# Tuning a nanobody against UPF0102 protein CKL_1410

The starting design is a nanobody (VHH) that lies across a helix and a neighboring strand of its target, the UPF0102 protein CKL_1410 from Clostridium kluyveri. All structures and binding effects described here are model predictions, not laboratory results.

Target sequence: MHSFNKDIGSLGEDIAKNYLNQIGYTVLERNFRCKVGEIDIIGKDGDYICFIEVKSRYGKLYGNPCESVNYPKRLKIYKAANIYMLRKKLFKFNFRFDVIEIIFNTYNDVPSIKLIKDAFQI

Starting nanobody: QVQLVESGGGLVQPGGRLRLSCAASGFTFDNVSMQWYRQSPGTERELVAAIIWNGRVLDYGDSVKGRFTISRDNAKTTVYLEMNSLKPEDTATYYCSALANRRFYWGRGTQVTVSS

Computed backbone of the complex, before any changes:
């Protein structure tokens, strides 16, 4: 039996993708990896290329607030984003970093979704 | 403010060579990828070469591979383009670029003209 954390990680990414599409993002790529880092979801929101960190967890309605991405992680994401922008030749776009939190509960199948646009910078 | 200042362009004969320099300021150079692009009138800007923060070359344009070399000196916050075996089709305005903060930043460009 797979652990709940492993299951909710993959499920959370699927939910995040669907939610982002629903609110007007275009999802360009998932699970981008390079030597310097990785990015969960890459999307487009208007003139922005958005590098999106997905956080999945169980929680209560009054659970802990979404923890910020620590600096070492932010730098890895930033460097991976640099590689993506260059490889895809996206020189006419701005970019930003978003965080989306998927919060599952034990009562039903409807998670809470919190999207933080422009959640961090380097 | 981010500043990128290119130099080293000029008129050169076919088969000749030039070295372009780009002095950078206004950002943490060591964390940033740097690039050279070029553009001729009536064309889109095209990638010439890209180099990431640790000096690893990420890419060269197909038309310049083997003839051009990108390098960087992080202590001098400068990126270079060594251009050998120049051809008339290399005639263009060459732009230094940095992928910093939230966008690509561009220099004003330096003209390279290759003609007999």
């Amino acid at each position: 039996m797979h652990s709940f954390n492993k299951d909710i990680g993959s499920l959370g990414e699927d939910i995040a993708k669907n939610y982002l599409n629903q609110i007007g993002y275009t999802v360009l790529e998932r699970n981008f990896r390079c030597k310097v880092g990785e990015i969960d979801i890459i999307g487009k929101d208007g003139d922005y290329i958005c590098f999106i960190e997905v956080k999945s967890r169980y929680g209560k309605l009054y659970g802990n607030p979404c923890e910020s991405v620590n600096y070492p992680k932010r730098l890895k994401i930033y460097k991976a984003a640099n590689i993506y922008m260059l490889r895809k030749k996206l020189f006419k776009f701005n970019f930003r970093f978003d965080v989306i939190e998927i919060i599952f509960n034990t009562y039903n199948d409807v998670p809470s979704i919190k999207l933080i646009k422009d959640a961090f910078q380097i | 403010q981010v500043q990128l200042v290119e130099s080293g362009g000029g008129l050169v004969q076919p088969g000749g060579r030039l070295r372009l320099s780009c002095a950078a300021s206004g950002f943490t150079f060591d964390n940033v990828s740097m690039q050279w692009y070029r553009q001729s009138p009536g064309t889109e800007r095209e990638l010439v070469a890209a180099i990431i923060w640790n000096g690893r070359v990420l890419d060269y344009g197909d038309s310049v591979k083997g003839r051009f070399t990108i390098s960087r000196d992080n202590a001098k916050t400068t990126v270079y383009l060594e251009m050998n075996s120049l051809k008339p089709e290399d005639t263009a305005t060459y732009y230094c670029s940095a992928l910093a903060n939230r966008r690509f930043y561009w220099g004003r460009g330096t003209q390279v003209t290759v003609s007999s």

Numbering runs sequentially along each chain, without an antibody scheme. Target residues are labeled as such, and all others belong to the nanobody.

In CDR1, Ser33 hydrogen-bonds to target Asn82. CDR2 rests Trp53 and Leu58 against the helix, with Arg56 near target Lys35. In CDR3, Arg102 pairs its backbone with target Phe95 and forms a salt bridge with target Asp118, while Phe104 lies against target Met85, Leu86, Leu90 and Phe91.

Each step applies two swaps to the parent sequence, meaning the best design so far.

## Step 1: N31Y and F104L

Together, N31Y and F104L are expected to reduce affinity. In the parent, Asn31 only grazes the helix, whereas Phe104 covers a hydrophobic patch. The variant cannot be placed reliably on the target, so its contacts offer no explanation. The parent sequence stays.

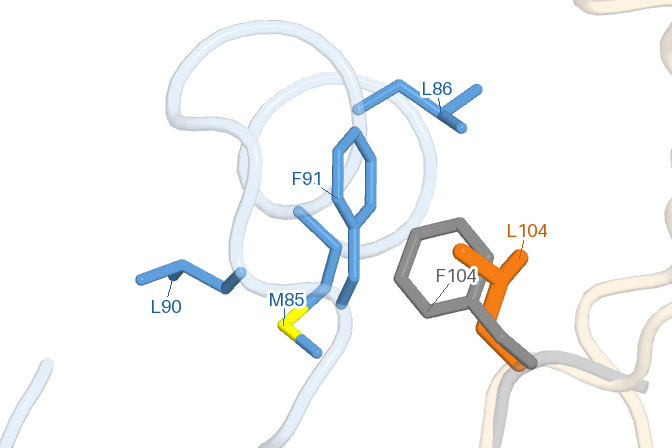
F104L beside target Met85, Leu86, Leu90 and Phe91, with the old side chain gray, the new one orange and target residues blue. Dashes in these pictures mark polar contacts in a single prediction; a bond that most other predictions lack is treated as absent in the text.

## Step 2: S33A and V57I

S33A with V57I is expected to leave affinity about unchanged. Alanine has no hydroxyl, so the hydrogen bond to target Asn82 disappears, while position 57 makes no lasting contact as either residue. That bond seems dispensable in this pose. Neither swap is kept.

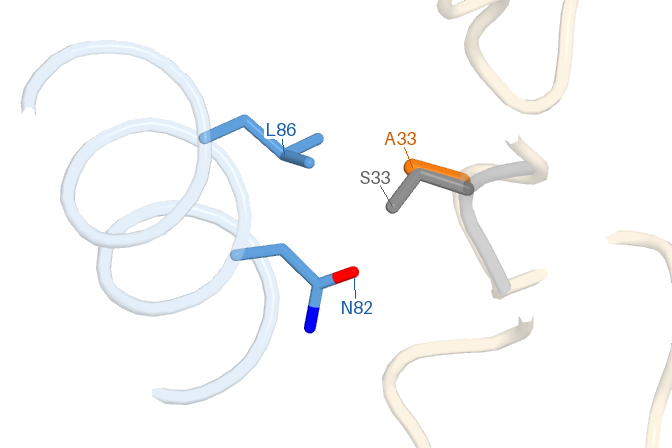
S33A near target Asn82 and Leu86.

## Step 3: N54D and R56E

The CDR2 swaps N54D and R56E are expected to enhance affinity. Arg56 sat near the like charge of target Lys35, whereas Glu56 forms a salt bridge with target Lys79. Position 54 has no stable contact before or after.

The nanobody also shifts. Trp53 loses several contacts, but the framework engages: Tyr37 and Leu47 meet target Leu86, and Glu44 pairs with target Lys89. Adding negative charge beside a lysine-rich surface plausibly helps. Both swaps enter the parent sequence.

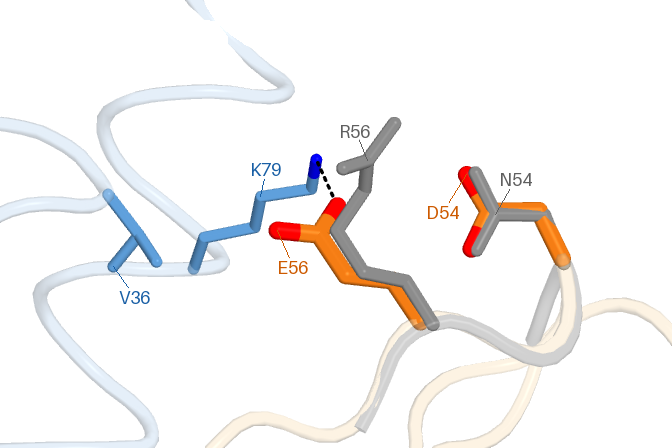
R56E and N54D with target Val36 and Lys79, the old binder overlaid on the new pose.

## Step 4: S33T and R102N

S33T and R102N are expected to enhance affinity greatly. Thr33 preserves the hydrogen bond to target Asn82. Asn102 gives up the salt bridge to target Asp118 but keeps the backbone pairing with target Phe95, adding side-chain packing and a hydrogen bond to that residue's backbone. Phe104 gains contact with target Leu90.

A compact amide may suit the strand edge better than a long arginine, though threonine could also contribute. Both are carried forward.

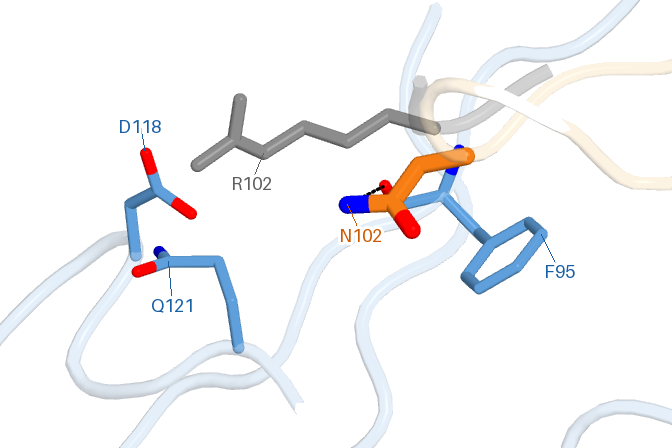
R102N with target Phe95, Asp118 and Gln121.

## Step 5: N31I and V32F

A large drop in affinity is expected from N31I and V32F. Both CDR1 positions merely brush target Tyr78, before and after, so the added hydrophobic bulk finds little to cover. Elsewhere, Asn102 loses its backbone pairing with target Phe95, and Trp53 leaves target Ile122. The cost may therefore be indirect. The parent is retained.

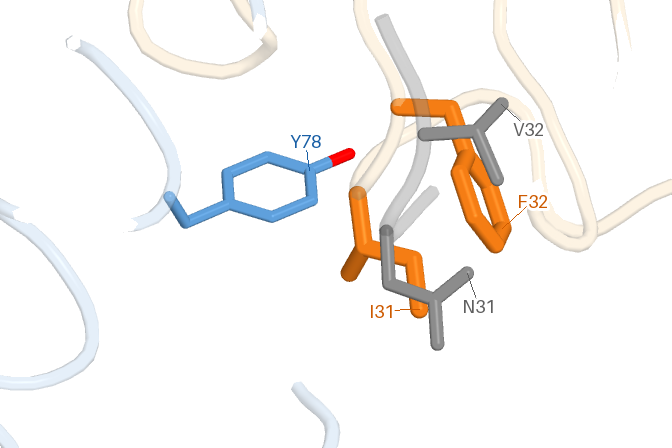
N31I and V32F beside target Tyr78.

## Step 6: W53F and N102Q

W53F paired with N102Q is expected to enhance affinity. Phe53 covers target Leu75, Tyr78 and Ile122 just as tryptophan did. Gln102, one methylene longer than asparagine, keeps the backbone pairing with target Phe95 and redirects its side chain to hydrogen-bond with target Asp118.

Thr33 and Ile52 also gain contacts with target Tyr78, perhaps because the smaller ring lets the loops settle closer. The credit cannot be divided, and both swaps join the parent sequence.

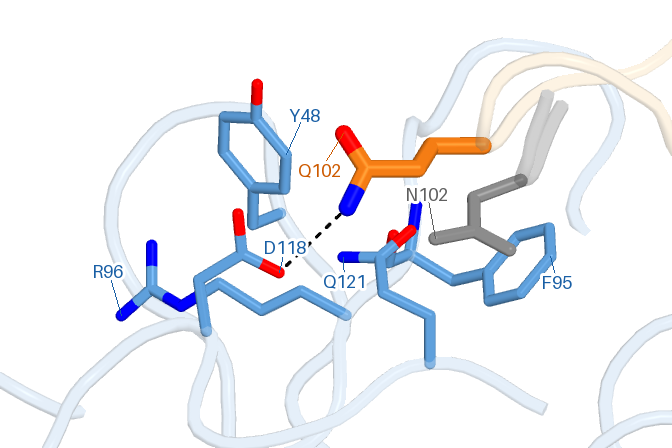
N102Q with target Tyr48, Phe95, Arg96, Asp118 and Gln121.

## Step 7: T33I and L99G

T33I and L99G are expected to reduce affinity sharply. Ile33 touches target Asn82 but cannot reproduce threonine's hydroxyl bonds to that residue and target Tyr78. Gly99 gains a backbone hydrogen bond to target Tyr78 while giving up leucine's packing on target Asn82, Leu86 and Phe95. One new bond apparently cannot repay these losses, and the pair is discarded.

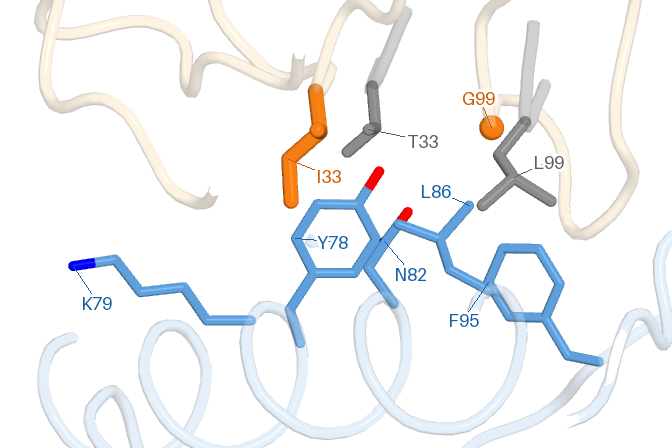
T33I and L99G with target Tyr78, Lys79, Asn82, Leu86 and Phe95.

## Step 8: A50Y and R103S

Lower affinity is expected with A50Y and R103S. Both replace marginal contacts: Tyr50 settles on target Ile83 and Leu86, and Ser103 hydrogen-bonds to target Asn94. However, Thr33 and Ile52 lose hold of target Tyr78. The bulky tyrosine may displace its neighbors, so local gains need not improve the whole interface. The parent stands.

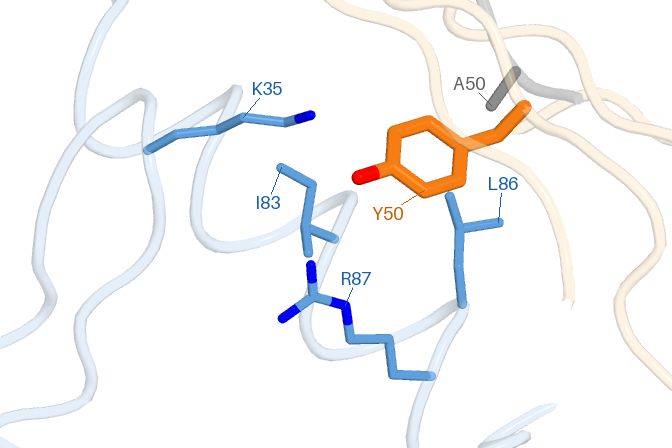
A50Y with target Lys35, Ile83, Leu86 and Arg87.

## Step 9: E56Y and R103I

Combining E56Y with R103I is expected to reduce affinity. Tyr56 lies against target Val36 and Lys79 but cannot form glutamate's salt bridge. Ile103, like arginine, hardly reaches the strand. Leu99 also loses contact with target Asn82 and Leu86, so the cost may extend beyond the missing charge. Neither swap is adopted.

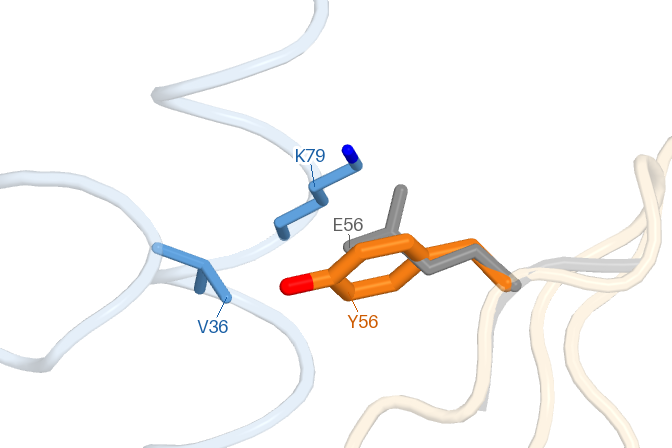
E56Y next to target Val36 and Lys79.

## Step 10: T33N and F53M

With T33N and F53M, affinity is expected to fall steeply. Asn33 is polar, yet only rests against target Asn82, without threonine's hydrogen bonds. Met53 moves from target Leu75, Tyr78 and Ile122 to target Lys79. The pose shifts, breaking framework bonds to target Leu86 and Lys89. Shape seems to matter here as well as polarity. The parent sequence is unchanged.

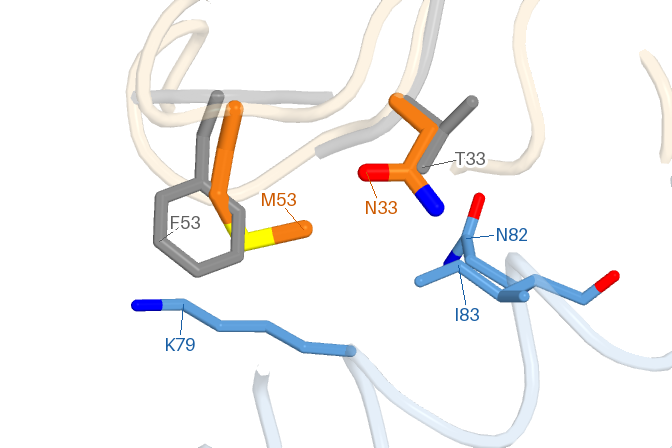
F53M and T33N with target Lys79, Asn82 and Ile83, the old binder overlaid on the new pose.

## Step 11: L99P and R103N

The CDR3 swaps L99P and R103N are expected to reduce affinity substantially. Pro99 still touches target Asn82 and Phe95 and gains a backbone bond to target Tyr78, but no longer reaches target Leu86. Position 103 stays peripheral. The nanobody shifts and Thr33 loses its bonds to target Tyr78, possibly because proline constrains the loop. Both swaps are dropped.

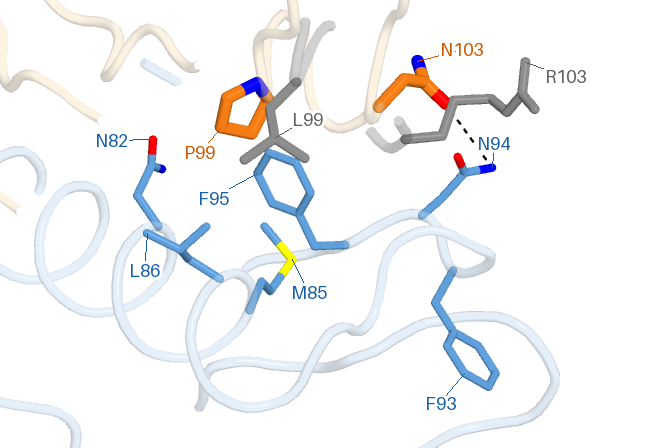
L99P and R103N with target Asn82, Met85, Leu86, Phe93, Asn94 and Phe95.

## Step 12: I52V and E56L

Essentially no change in affinity is expected from I52V and E56L. The shorter Val52 loses target Tyr78 but still touches target Lys79. Leu56 keeps glutamate's packing against that lysine, and Asp54 takes over the salt bridge, which may compensate for the missing charge. With no gain, the parent remains.

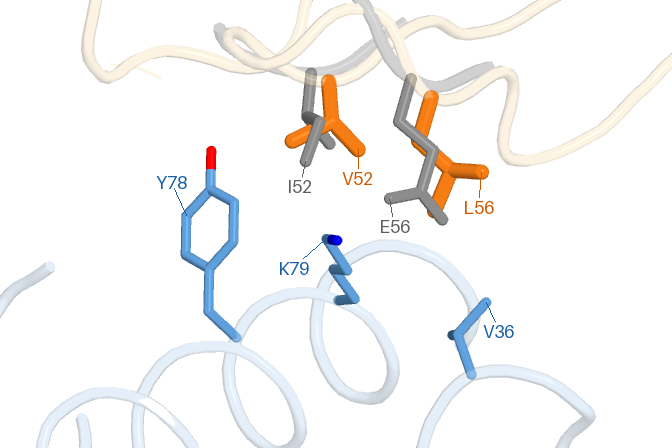
I52V and E56L with target Val36, Tyr78 and Lys79.

## Step 13: E56Q and L58M

E56Q and L58M are expected to reduce affinity. Gln56 trades the salt bridge with target Lys79 for a hydrogen bond, while Met58 keeps touching that lysine and extends to target Ile83. Asp54 again supplies a salt bridge, so that alone is evidently no guarantee. Thr33 loses target Tyr78 and Leu99 loses target Phe95, which may explain the difference. The pair is set aside.

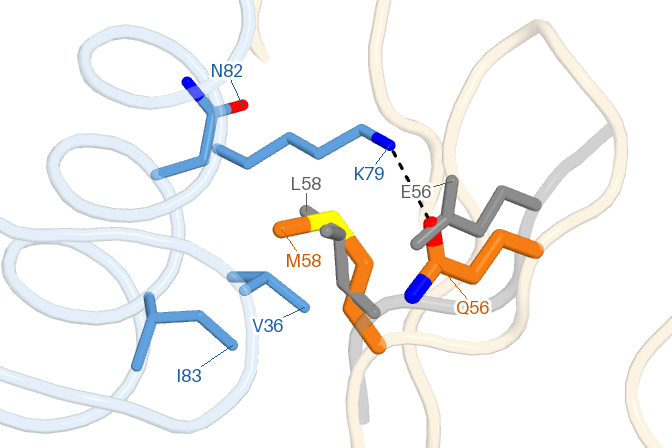
L58M and E56Q with target Val36, Lys79, Asn82 and Ile83.

## Step 14: E56I and D59N

Swapping in E56I and D59N is expected to reduce affinity. Ile56 scarcely reaches target Lys79, and Asn59 holds target Arg87 by a hydrogen bond where aspartate made a salt bridge. Losing two charge pairs without replacement is the likely cost. The parent keeps both acids.

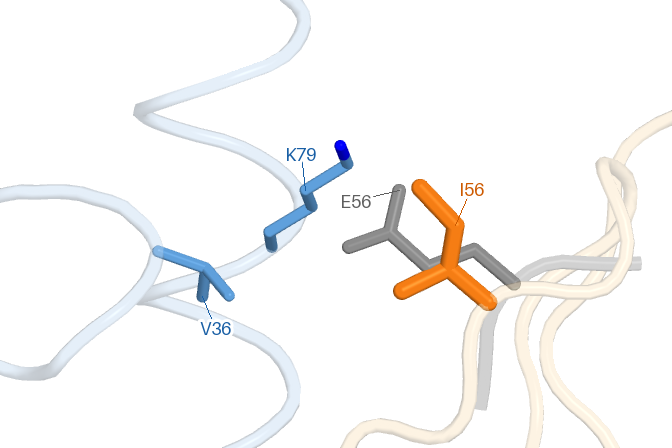
E56I near target Val36 and Lys79.

## Step 15: Q35N and F53L

Affinity is expected to decline with Q35N and F53L. Asn35 still meets target Leu86, as glutamine did, but Leu53 makes no lasting contact where phenylalanine spanned target Leu75, Tyr78 and Ile122. The bonds from Thr33 to target Tyr78 and from Gln102 to target Asp118 also vanish. As in step 10, that patch appears to prefer an aromatic ring. The parent is kept.

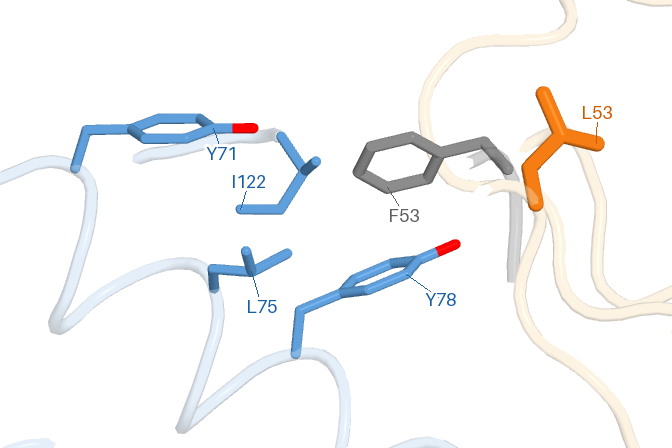
F53L with target Tyr71, Leu75, Tyr78 and Ile122.

## Step 16: L58H and F104L

L58H together with F104L is expected to reduce affinity severely. His58 loses leucine's contact with target Lys79. Leu104 only skims target Phe91, where phenylalanine also covered target Met85, Leu86 and Leu90, and the pose shifts. F104L also featured in step 1, suggesting that leucine is too small here, although it is never tested alone. Neither swap is retained.

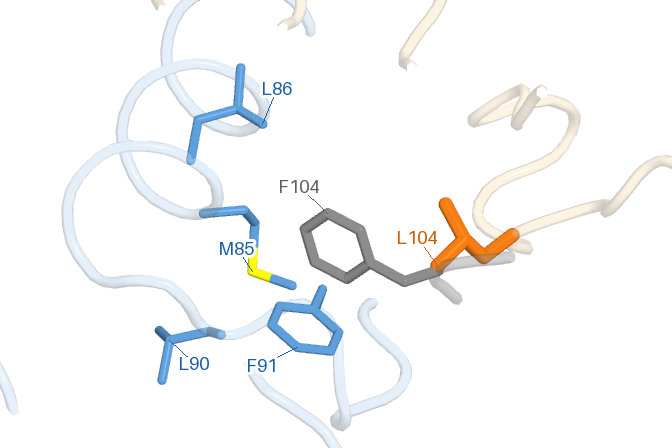
F104L with target Met85, Leu86, Leu90 and Phe91.

## Step 17: Q35E and L99S

Q35E and L99S are expected to reduce affinity considerably. Glu35 still lies against target Leu86, placing a charge beside a hydrophobic side chain. Ser99 retains only target Phe95 from leucine's contacts, and framework bonds to target Leu86 and Lys89 disappear. Like glycine and proline, serine probably leaves this space underfilled. The parent sequence stays.

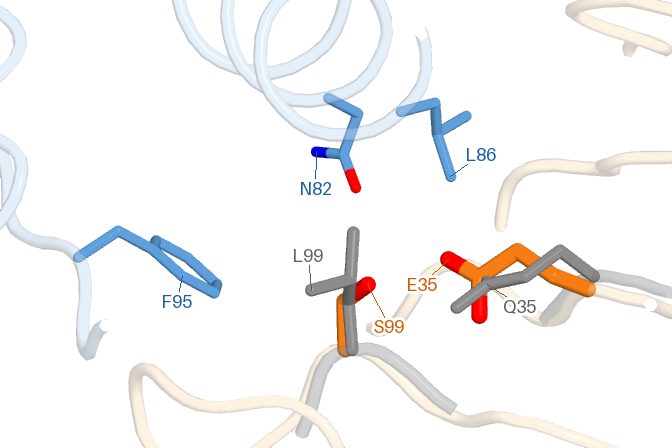
L99S and Q35E with target Asn82, Leu86 and Phe95.

## The resulting design

The best design comes from step 6 and differs from the start by S33T, W53F, N54D, R56E and R102Q. Its interface is modelled with confidence, and its predicted affinity is greatly enhanced.

Final nanobody: QVQLVESGGGLVQPGGRLRLSCAASGFTFDNVTMQWYRQSPGTERELVAAIIFDGEVLDYGDSVKGRFTISRDNAKTTVYLEMNSLKPEDTATYYCSALANQRFYWGRGTQVTVSS

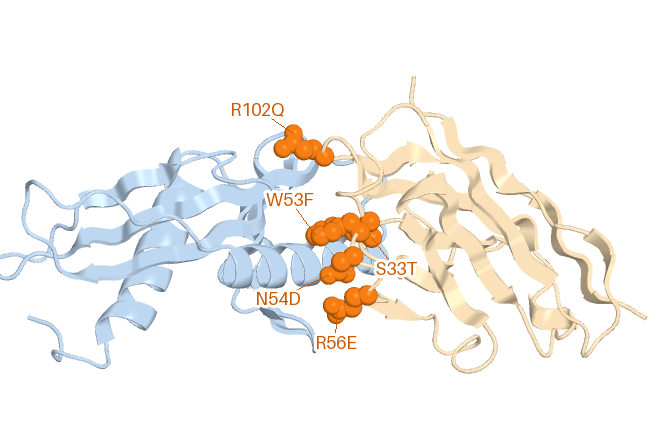
The whole complex, with the target pale blue, the nanobody pale orange and side chains that differ from the start as orange spheres.

## What this target wants from a binder

The predictions favor a hydrophobic core around target Leu86, Phe91 and Phe95, supplied by Leu99 and Phe104 with framework Tyr37, Leu47 and Trp106. They also favor an aromatic ring at position 53 over target Leu75, Tyr78 and Ile122.

Among polar contacts, they favor Thr33 bonding to target Tyr78 and Asn82, and an amide side chain at position 102 whose backbone pairs with target Phe95. Acids suit the basic residues: Glu56 or Asp54 for target Lys79, Asp59 for target Arg87, and Glu44 for target Lys89.

Because swaps come in pairs, individual effects remain inferences. Still, the predictions argue against shrinking Leu99, removing the rings at 53 and 104, adding bulk at 31, 32 or 50, and placing positive charge at 56. A new contact is best judged alongside the ones it displaces.